The target is a TrkA-C domain-containing protein from Prevotellaceae, and the sequence used here may be a single domain of it. Domains of this family are best known from the regulatory parts of potassium transport systems.

Target sequence: MSSSWFIVLGEMSVLFICLYWYLQHNHERKFAVVIEHDSIEGLTLGKVEELISRRFVVREIRLADSSNCIVHPDDDTVLHHGDHLLIQARPHEIEPIIAFLGQRENTTK

The binder is a nanobody, a single antibody domain of 120 residues, numbered sequentially along the chain rather than by an antibody scheme.

Starting design: QVQLVETGGGLVQAGGSLRLSCAASGNTSGIVITGWFRQAPGKQRELVAAIFRGGSTGYADSVKGRFTISRDNTKGSVYLQMNSLKPEDTAVYYCAAVKRESYYDATRYWGRGTQVTVSS

Predicted complex (target, then binder):
């Protein structure tokens, strides 16, 4: 195998590693967040997005006062203290959401 | 209506510190959240830290351990102590306040912003 082929293979490996890290860093993931601030009580999902200047996707809300959940909640869904939100976002996009809403919980549930 | 004025921005070397101040005036009763947003050129404005009426705080992960938000209850001023500053902290920093209008509604007020520049 010529040295030219060895250099080409090396360059392709670096590109794949960079692409892999780029895709992993920017891939949307699911995060669970618990509403921990009473000041948020009663606001809708749409109002929260407006207040933090960030739209984000909520997959489901597990209600604090029942065993029920809301799948694919719309922007008119009212949030309550203790609700568990399953949010789909890129890892770096979750930071403002956590800062405003509350504590990230383990995604196992 | 609420007016917010930021002070304390400027130029600082990496590793340095700055303290931002936000003073609120006007009809400030009903403010339940005060916080700091930042916007770097070409990026979306993002929430950095918030302090809630009950005294609890929230931080973006990128600033935890380096930034501290606090409130002077006698003056009603809110501060952002920024330590261990990095060039990536360079942005315009905006104070924002959230005032509850009713159980279902709140209004957000913005300050004019203060530039923070961190040189290497």
């Amino acid at each position: 195998m010529s040295s030219s082929w060895f250099i080409v293979l090396g360059e392709m490996s670096v590109l794949f590693i960079c692409l892999y890290w780029y895709l992993q860093h920017n891939h949307e993931r699911k995060f669970a967040v618990v509403i921990e601030h009473d000041s948020i009580e009663g606001l809708t999902l749409g109002k929260v997005e407006e207040l933090i200047s960030r739209r984000f996707v909520v997959r489901e809300i597990r209600l604090a006062d029942s065993s029920n959940c809301i799948v694919h909640p719309d922007d008119d869904t009212v949030l309550h203290h203790g609700d568990h939100l399953l949010i789909q976002a890129r890892p770096h996009e979750i930071e403002p959401i956590i800062a405003f809403l509350g504590q990230r919980e383990n995604t196992t549930k | 209506q609420v007016q917010l004025v930021e002070t304390g921005g400027g130029l600082v070397q990496a590793g340095g510190s700055l303290r931002l101040s936000c003073a609120a005036s006007g009809n400030t009763s009903g403010i339940v959240i005060t916080g700091w947003f930042r916007q770097a050129p070409g990026k979306q404005r993002e929430l950095v830290a918030a302090i809630f009426r009950g005294g609890s705080t929230g931080y973006a992960d990128s600033v935890k351990g380096r930034f501290t938000i606090s409130r002077d209850n006698t003056k009603g001023s809110v501060y952002l102590q920024m330590n261990s500053l990095k060039p990536e902290d360079t942005a315009v920093y905006y104070c924002a306040a959230v005032k509850r209008e009713s159980y279902y509604d709140a209004t957000r007020y913005w300050g004019r912003g203060t530039q923070v520049t961190v040189s290497s």

All structures and all effects on binding described here are computed by a structure prediction model; none has been measured in a laboratory.

In its modelled pose, the starting design sits across a surface built from two helical stretches of the target, around S39 to I52 and E95 to F100, and the loops beside them. The third binder loop, CDR3, carries much of the contact. Its V98 rests on target L51, R100 hydrogen-bonds to the backbone of target S39 and E41 and lies against L43, and Y103 reaches E41 and G42. Further along, D105 forms a salt bridge with target K47, and R108 hydrogen-bonds to S53 and to the backbone of E50 and L51. From the other loops, I33 and F52 both lean on target F100, while S56 hydrogen-bonds to H37. The framework contributes F37, which meets target I52. The surface is therefore mixed: greasy patches around L51 and F100, with charged and polar groups between them.

The first variant carries R53->S in CDR2, and it is predicted to bind better than the starting design. The arginine makes only marginal contact with target S39, whereas the serine hydrogen-bonds to it. The neighbouring F52 also gains contacts with target S39 and I40. A small polar side chain probably suits this spot better than a long charged one, perhaps because it lets the loop sit closer. The replacement is kept, and this variant becomes the parent.

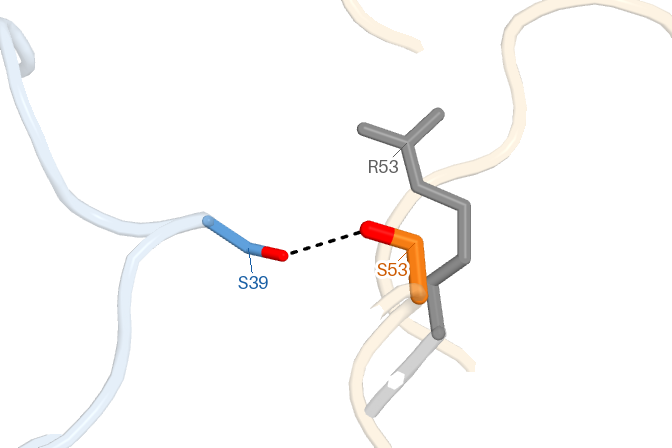
R53->S in close-up, with the old side chain in gray, the new one in orange and target S39 in blue. Throughout, dashed lines are the polar contacts of just the one model drawn; a bond that most other predictions lack is treated as absent in the text.

The next replacement is V98->P in CDR3, and with it the modelled interaction gets much weaker. In the parent, V98 packs against target L51; with proline, the model no longer settles on a credible binding arrangement, so there are no new contacts to compare. Proline restricts the backbone more than any other residue, which may disturb the loop. The parent stays as it was.

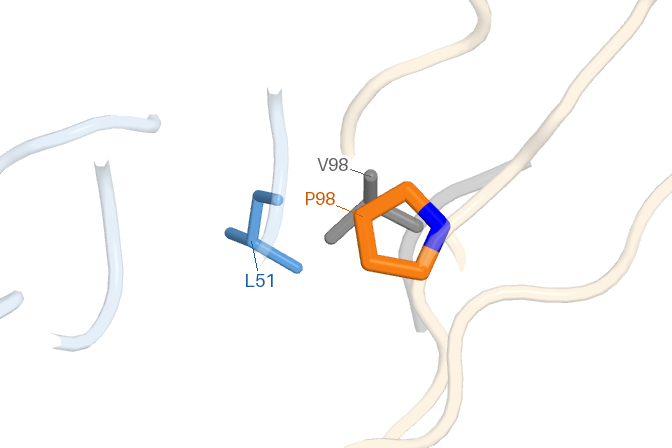
V98->P laid onto the parent's pose, with target L51.

D105->Q, also in CDR3, exchanges an acid for its neutral, slightly longer relative. Predicted affinity is far lower. D105 forms a salt bridge with target K47, and glutamine, having no charge, cannot replace it. The model offers no reliable pose for the variant, which is consistent with the negative charge being important here. The aspartate is retained.

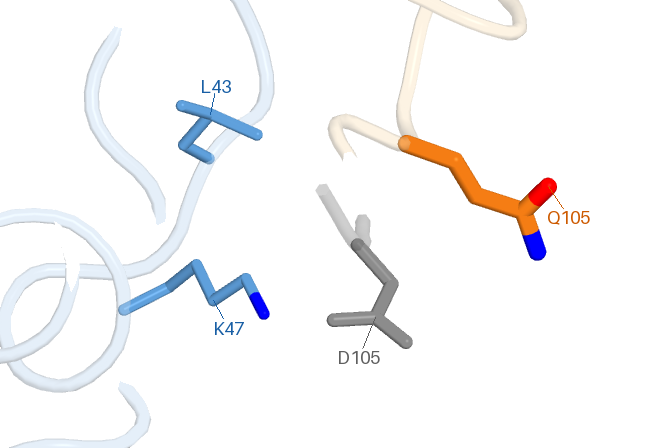
D105->Q in close-up, with target L43 and K47.

In CDR1, I33->Y puts a large aromatic ring with a hydroxyl group where a branched aliphatic side chain was. The variant is predicted to bind much worse than the parent, in which I33 packs against target S39 and F100. No dependable complex is predicted with tyrosine, and its greater bulk is a likely reason. I33 remains in the parent.

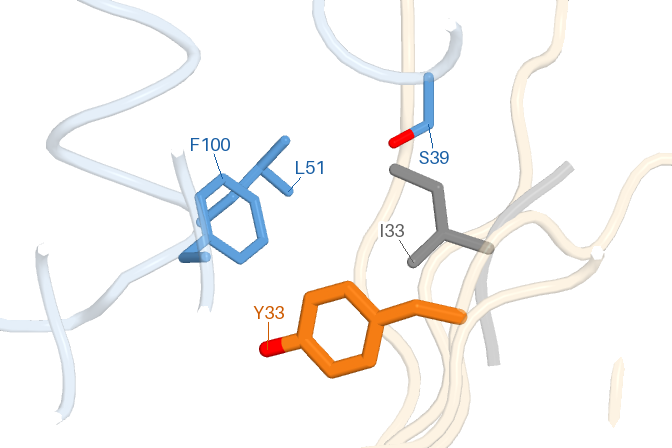
I33->Y in close-up, with target S39, L51 and F100.

R108->Y tests the far end of CDR3, and here too the modelled interaction gets much weaker. The arginine does several jobs at once: it hydrogen-bonds to target S53 and to the backbone of E50 and L51, and it lies along L51. Tyrosine is aromatic and can form hydrogen bonds, but it is uncharged and shaped differently, and probably cannot reproduce the whole set. The model finds no trustworthy pose, and the parent is unchanged.

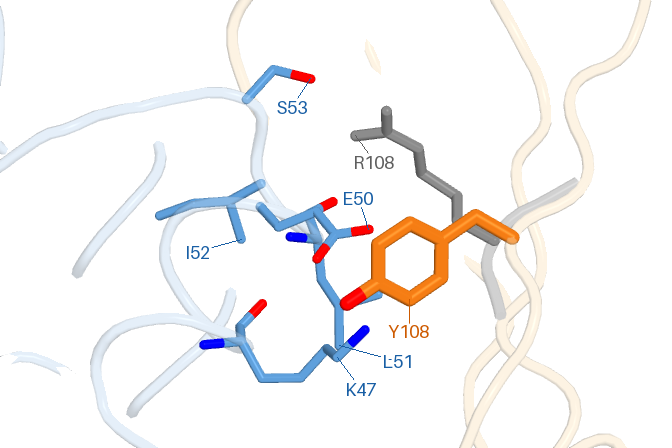
R108->Y laid onto the parent's pose, with target K47, E50, L51, I52 and S53.

The replacement I33->T returns to CDR1 with a side chain that is smaller and more polar than isoleucine. Predicted affinity falls by a large margin. The parent's contacts with target S39 and F100 have no confident counterpart in the variant. Threonine offers less greasy surface to F100, which plausibly contributes to the loss. Isoleucine is kept.

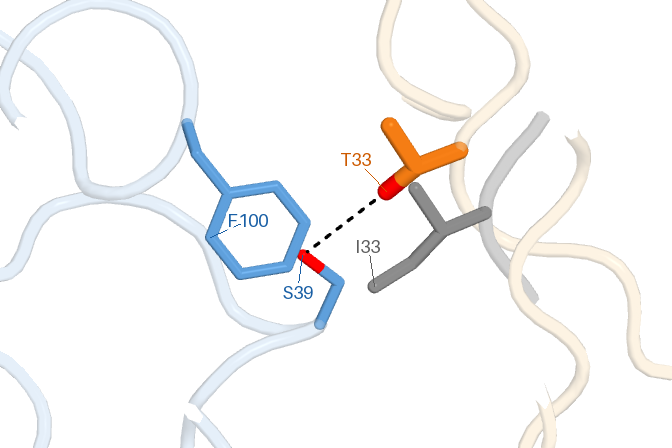
I33->T in close-up, with target S39 and F100.

With R108->I, the arginine gives way to a purely hydrophobic side chain, and the variant is predicted to bind worse, though the drop is less severe than with tyrosine. This time a pose is available. The isoleucine packs on target K47, E50 and L51, but the hydrogen bonds made by the arginine are gone. The whole binder shifts: F37 moves from target I52 to L51, and L47 loses P96 and A99. New hydrogen bonds from binder R45 to target S53, and from the backbone of binder S53 to target S39, do not make up the difference. Loss of the arginine's polar contacts is the likeliest cause. The variant is not carried forward.

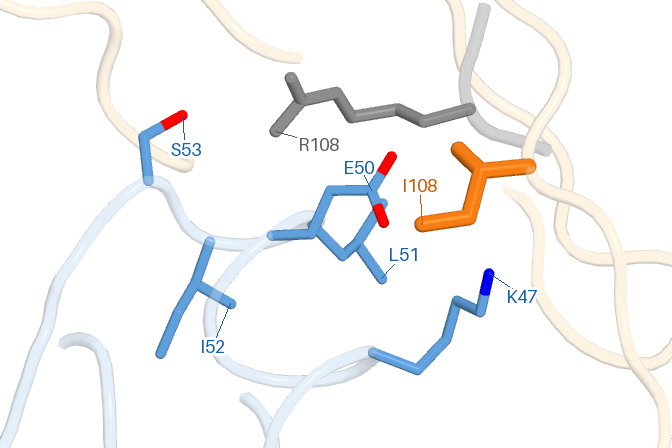
R108->I in close-up, with target K47, E50, L51, I52 and S53.

R100->E reverses a charge in the middle of CDR3, and the modelled interaction becomes far weaker. In the parent, R100 hydrogen-bonds to the backbone of target S39 and E41 and packs on L43. A negative side chain near the acidic E41 is likely to be repelled, and the model yields no convincing complex. The parent keeps its arginine.

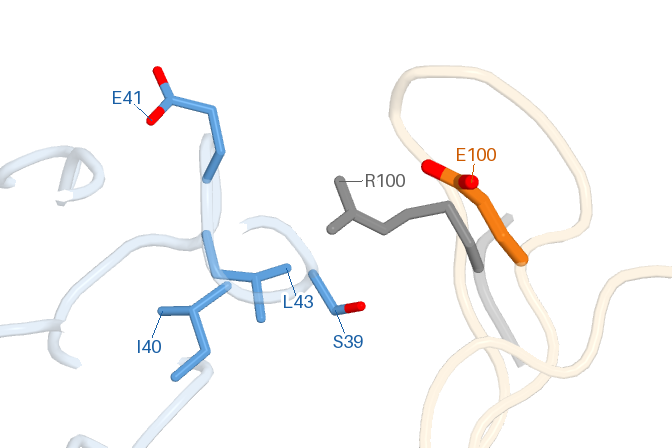
R100->E laid onto the parent's pose, with target S39, I40, E41 and L43.

F52->D replaces a CDR2 aromatic with a small acid, and the variant is predicted to bind much worse. F52 touches four target residues in the parent: H37, S39, I40 and F100. Aspartate is charged and far smaller, so it is poorly suited to fill the same largely greasy space. Again the prediction gives no pose that can be relied on, and the phenylalanine stays.

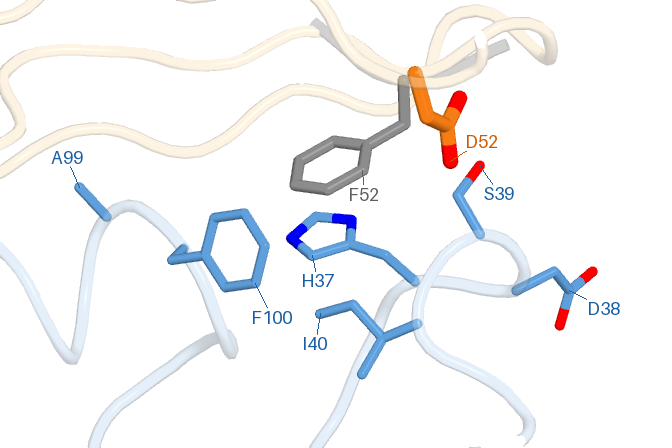
F52->D laid onto the parent's pose, with target H37, D38, S39, I40, A99 and F100.

A third replacement at position 33, I33->F, keeps the side chain hydrophobic but makes it larger and aromatic. Predicted affinity is again far lower, and the binding mode is lost from the prediction. Since phenylalanine is as greasy as this site could ask for, hydrophobicity alone does not appear to be enough; size or shape probably matters as well. The parent continues with I33.

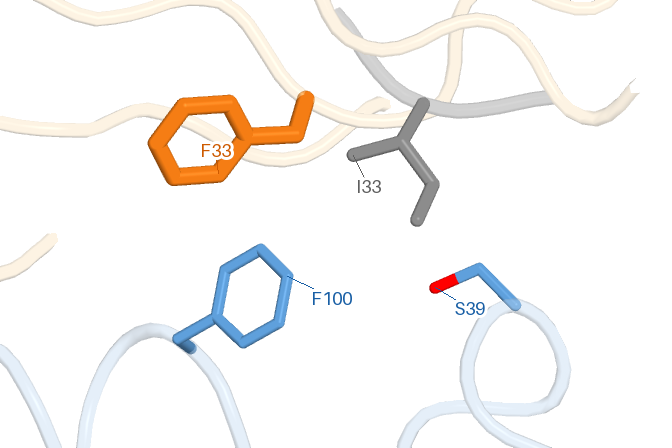
I33->F in close-up, with target S39 and F100.

Y104->H, in CDR3, exchanges one aromatic ring for a smaller, more polar one, and the modelled interaction gets stronger. The tyrosine packs on target G42 and V78. The histidine keeps the contact with V78 and hydrogen-bonds to the backbone of G42. The added polar contact is a reasonable explanation for the gain. This variant becomes the new parent, now carrying both S53 and H104.

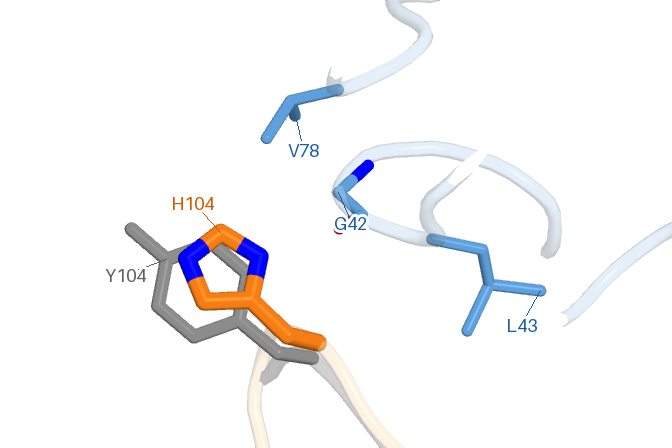
Y104->H in close-up, with target G42, L43 and V78.

On this parent, R100->M retains a long side chain but removes its charge and its capacity to donate hydrogen bonds. The variant is predicted to bind far worse. Methionine could in principle still pack on target L43, but it cannot replace the hydrogen bonds to the backbone of S39 and E41, and no confident arrangement emerges. The arginine is retained.

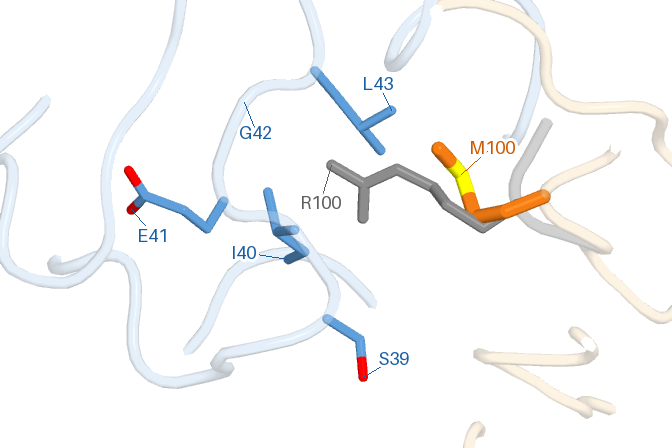
R100->M laid onto the parent's pose, with target S39, I40, E41, G42 and L43.

R108->I is now repeated in the presence of H104, and predicted affinity drops sharply, more than it did on the previous parent. The isoleucine again packs on target K47, E50 and L51 without the arginine's hydrogen bonds. F37 again trades target I52 for L51, L47 loses P96, and around E95 a contact from A60 is exchanged for one from D61. The missing polar contacts probably account for the direction of the change, but the contacts do not explain why the loss is larger this time. The parent is unaltered.

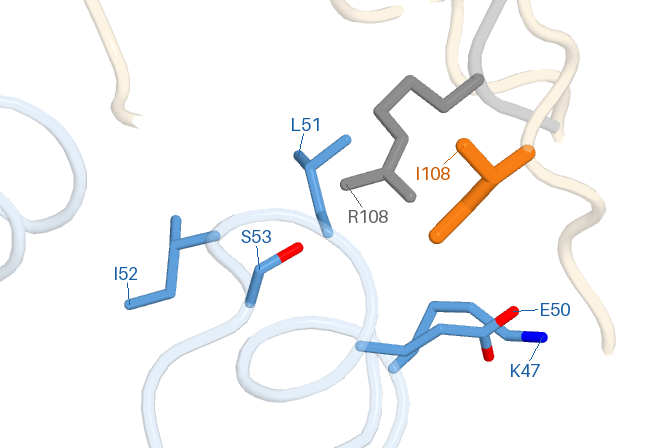
R108->I on the newer parent, with target K47, E50, L51, I52 and S53.

R100->Y offers an aromatic side chain that can still hydrogen-bond, yet the modelled interaction gets much weaker. Tyrosine lacks the positive charge and the flexible length of arginine, and probably cannot combine the contacts with target S39, E41 and L43. The prediction does not converge on a credible pose, and R100 stays in place.

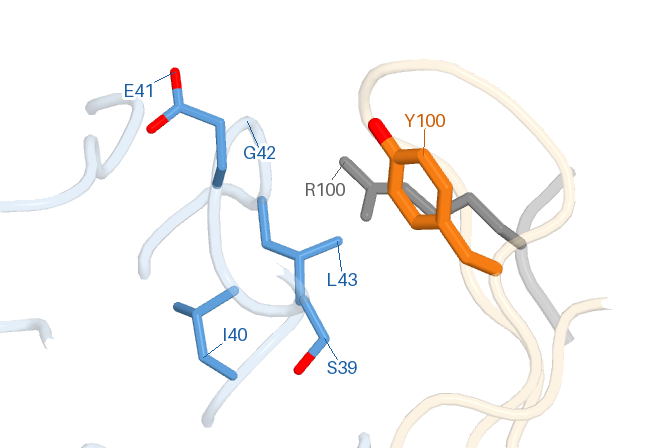
R100->Y in close-up, with target S39, I40, E41, G42 and L43.

G58->L, in CDR2, adds a bulky hydrophobic side chain where there was none, and the variant is predicted to bind far worse. The leucine does gain packing on target A99, which the glycine scarcely reaches. In exchange, F37 loses I52, and L47 loses both P96 and A99. The extra bulk seems to displace neighbours that were already well placed, so one new contact costs several old ones. The glycine is kept.

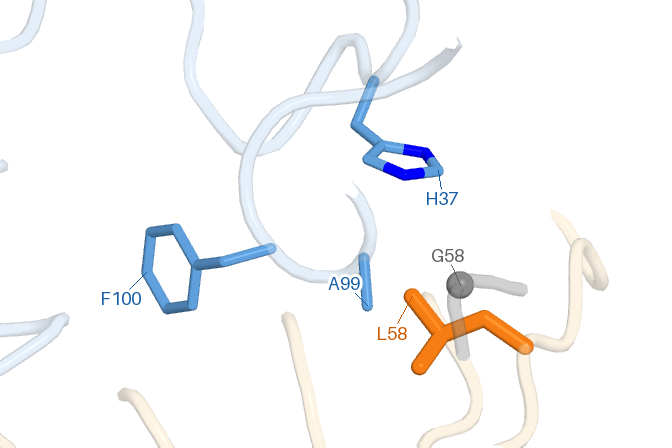
G58->L in close-up, with target H37, A99 and F100.

V98->I revisits the position where proline was tried, this time with a slightly larger aliphatic side chain, and the variant is predicted to bind better. The valine packs on target L51 alone; the isoleucine reaches both L51 and F100, and the nearby A106 gains a contact with L51. A little more greasy surface seems to fit this patch. The replacement is carried forward, giving a parent with S53, H104 and I98.

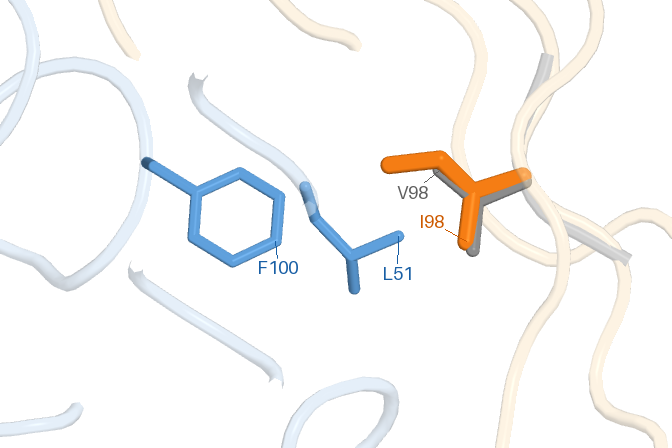
V98->I in close-up, with target L51 and F100.

Y59->L, at the edge of CDR2, leaves predicted affinity essentially unchanged. Both the tyrosine and the leucine make only slight contact with target I98 and A99, which fits the flat result. A hydrogen bond from the backbone of binder R45 to target R54 disappears, without visible cost in the prediction. The replacement is not adopted.

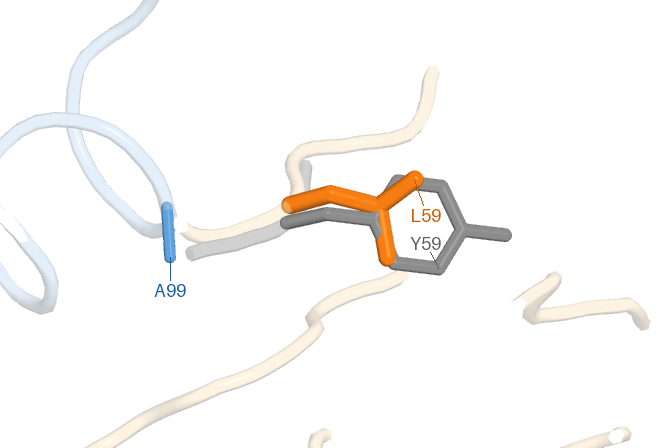
Y59->L in close-up, with target A99.

The overall best design is therefore the parent carrying R53->S, Y104->H and V98->I, and it is predicted to bind far better than the starting design.

Final design: QVQLVETGGGLVQAGGSLRLSCAASGNTSGIVITGWFRQAPGKQRELVAAIFSGGSTGYADSVKGRFTISRDNTKGSVYLQMNSLKPEDTAVYYCAAIKRESYHDATRYWGRGTQVTVSS

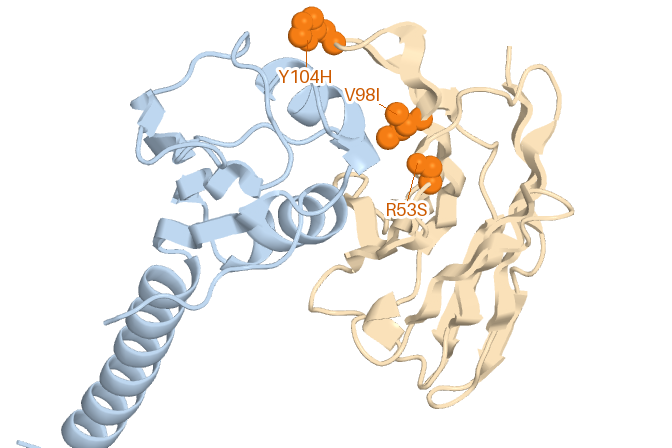
The whole final complex, with the target in pale blue, the binder in pale orange and the side chains that differ from the starting design as orange spheres.

Taken together, the predictions favor a binder that matches the mixed character of this surface. The greasy patch around target L51 and F100 calls for aliphatic side chains of the right size: isoleucine at 98 is preferred to valine, and isoleucine at 33 to threonine, phenylalanine or tyrosine. F52 supplies an aromatic contact nearby, and an acid in its place is strongly disfavored, although no other hydrophobic residue is tested there.

Around this patch, the polar contacts appear specific. Position 100 favors arginine over glutamate, methionine and tyrosine, so neither length nor hydrogen-bonding ability alone seems sufficient. Position 108 likewise favors arginine over tyrosine and isoleucine, even when isoleucine packs well. Position 105 favors an acid facing target K47, judging from the one neutral replacement tried. Small or compact polar groups do well at 53, where serine meets target S39, and at 104, where histidine meets G42 and V78.

What to avoid follows from the same comparisons: proline at 98, loss or reversal of charge at 100, and added bulk at 58, where a new contact comes at the expense of the framework's hold on I52, P96 and A99. Position 59 appears tolerant, at least of leucine, and so offers little to gain from that change. These remain modelled preferences, and whether any of these designs binds in reality is still unknown.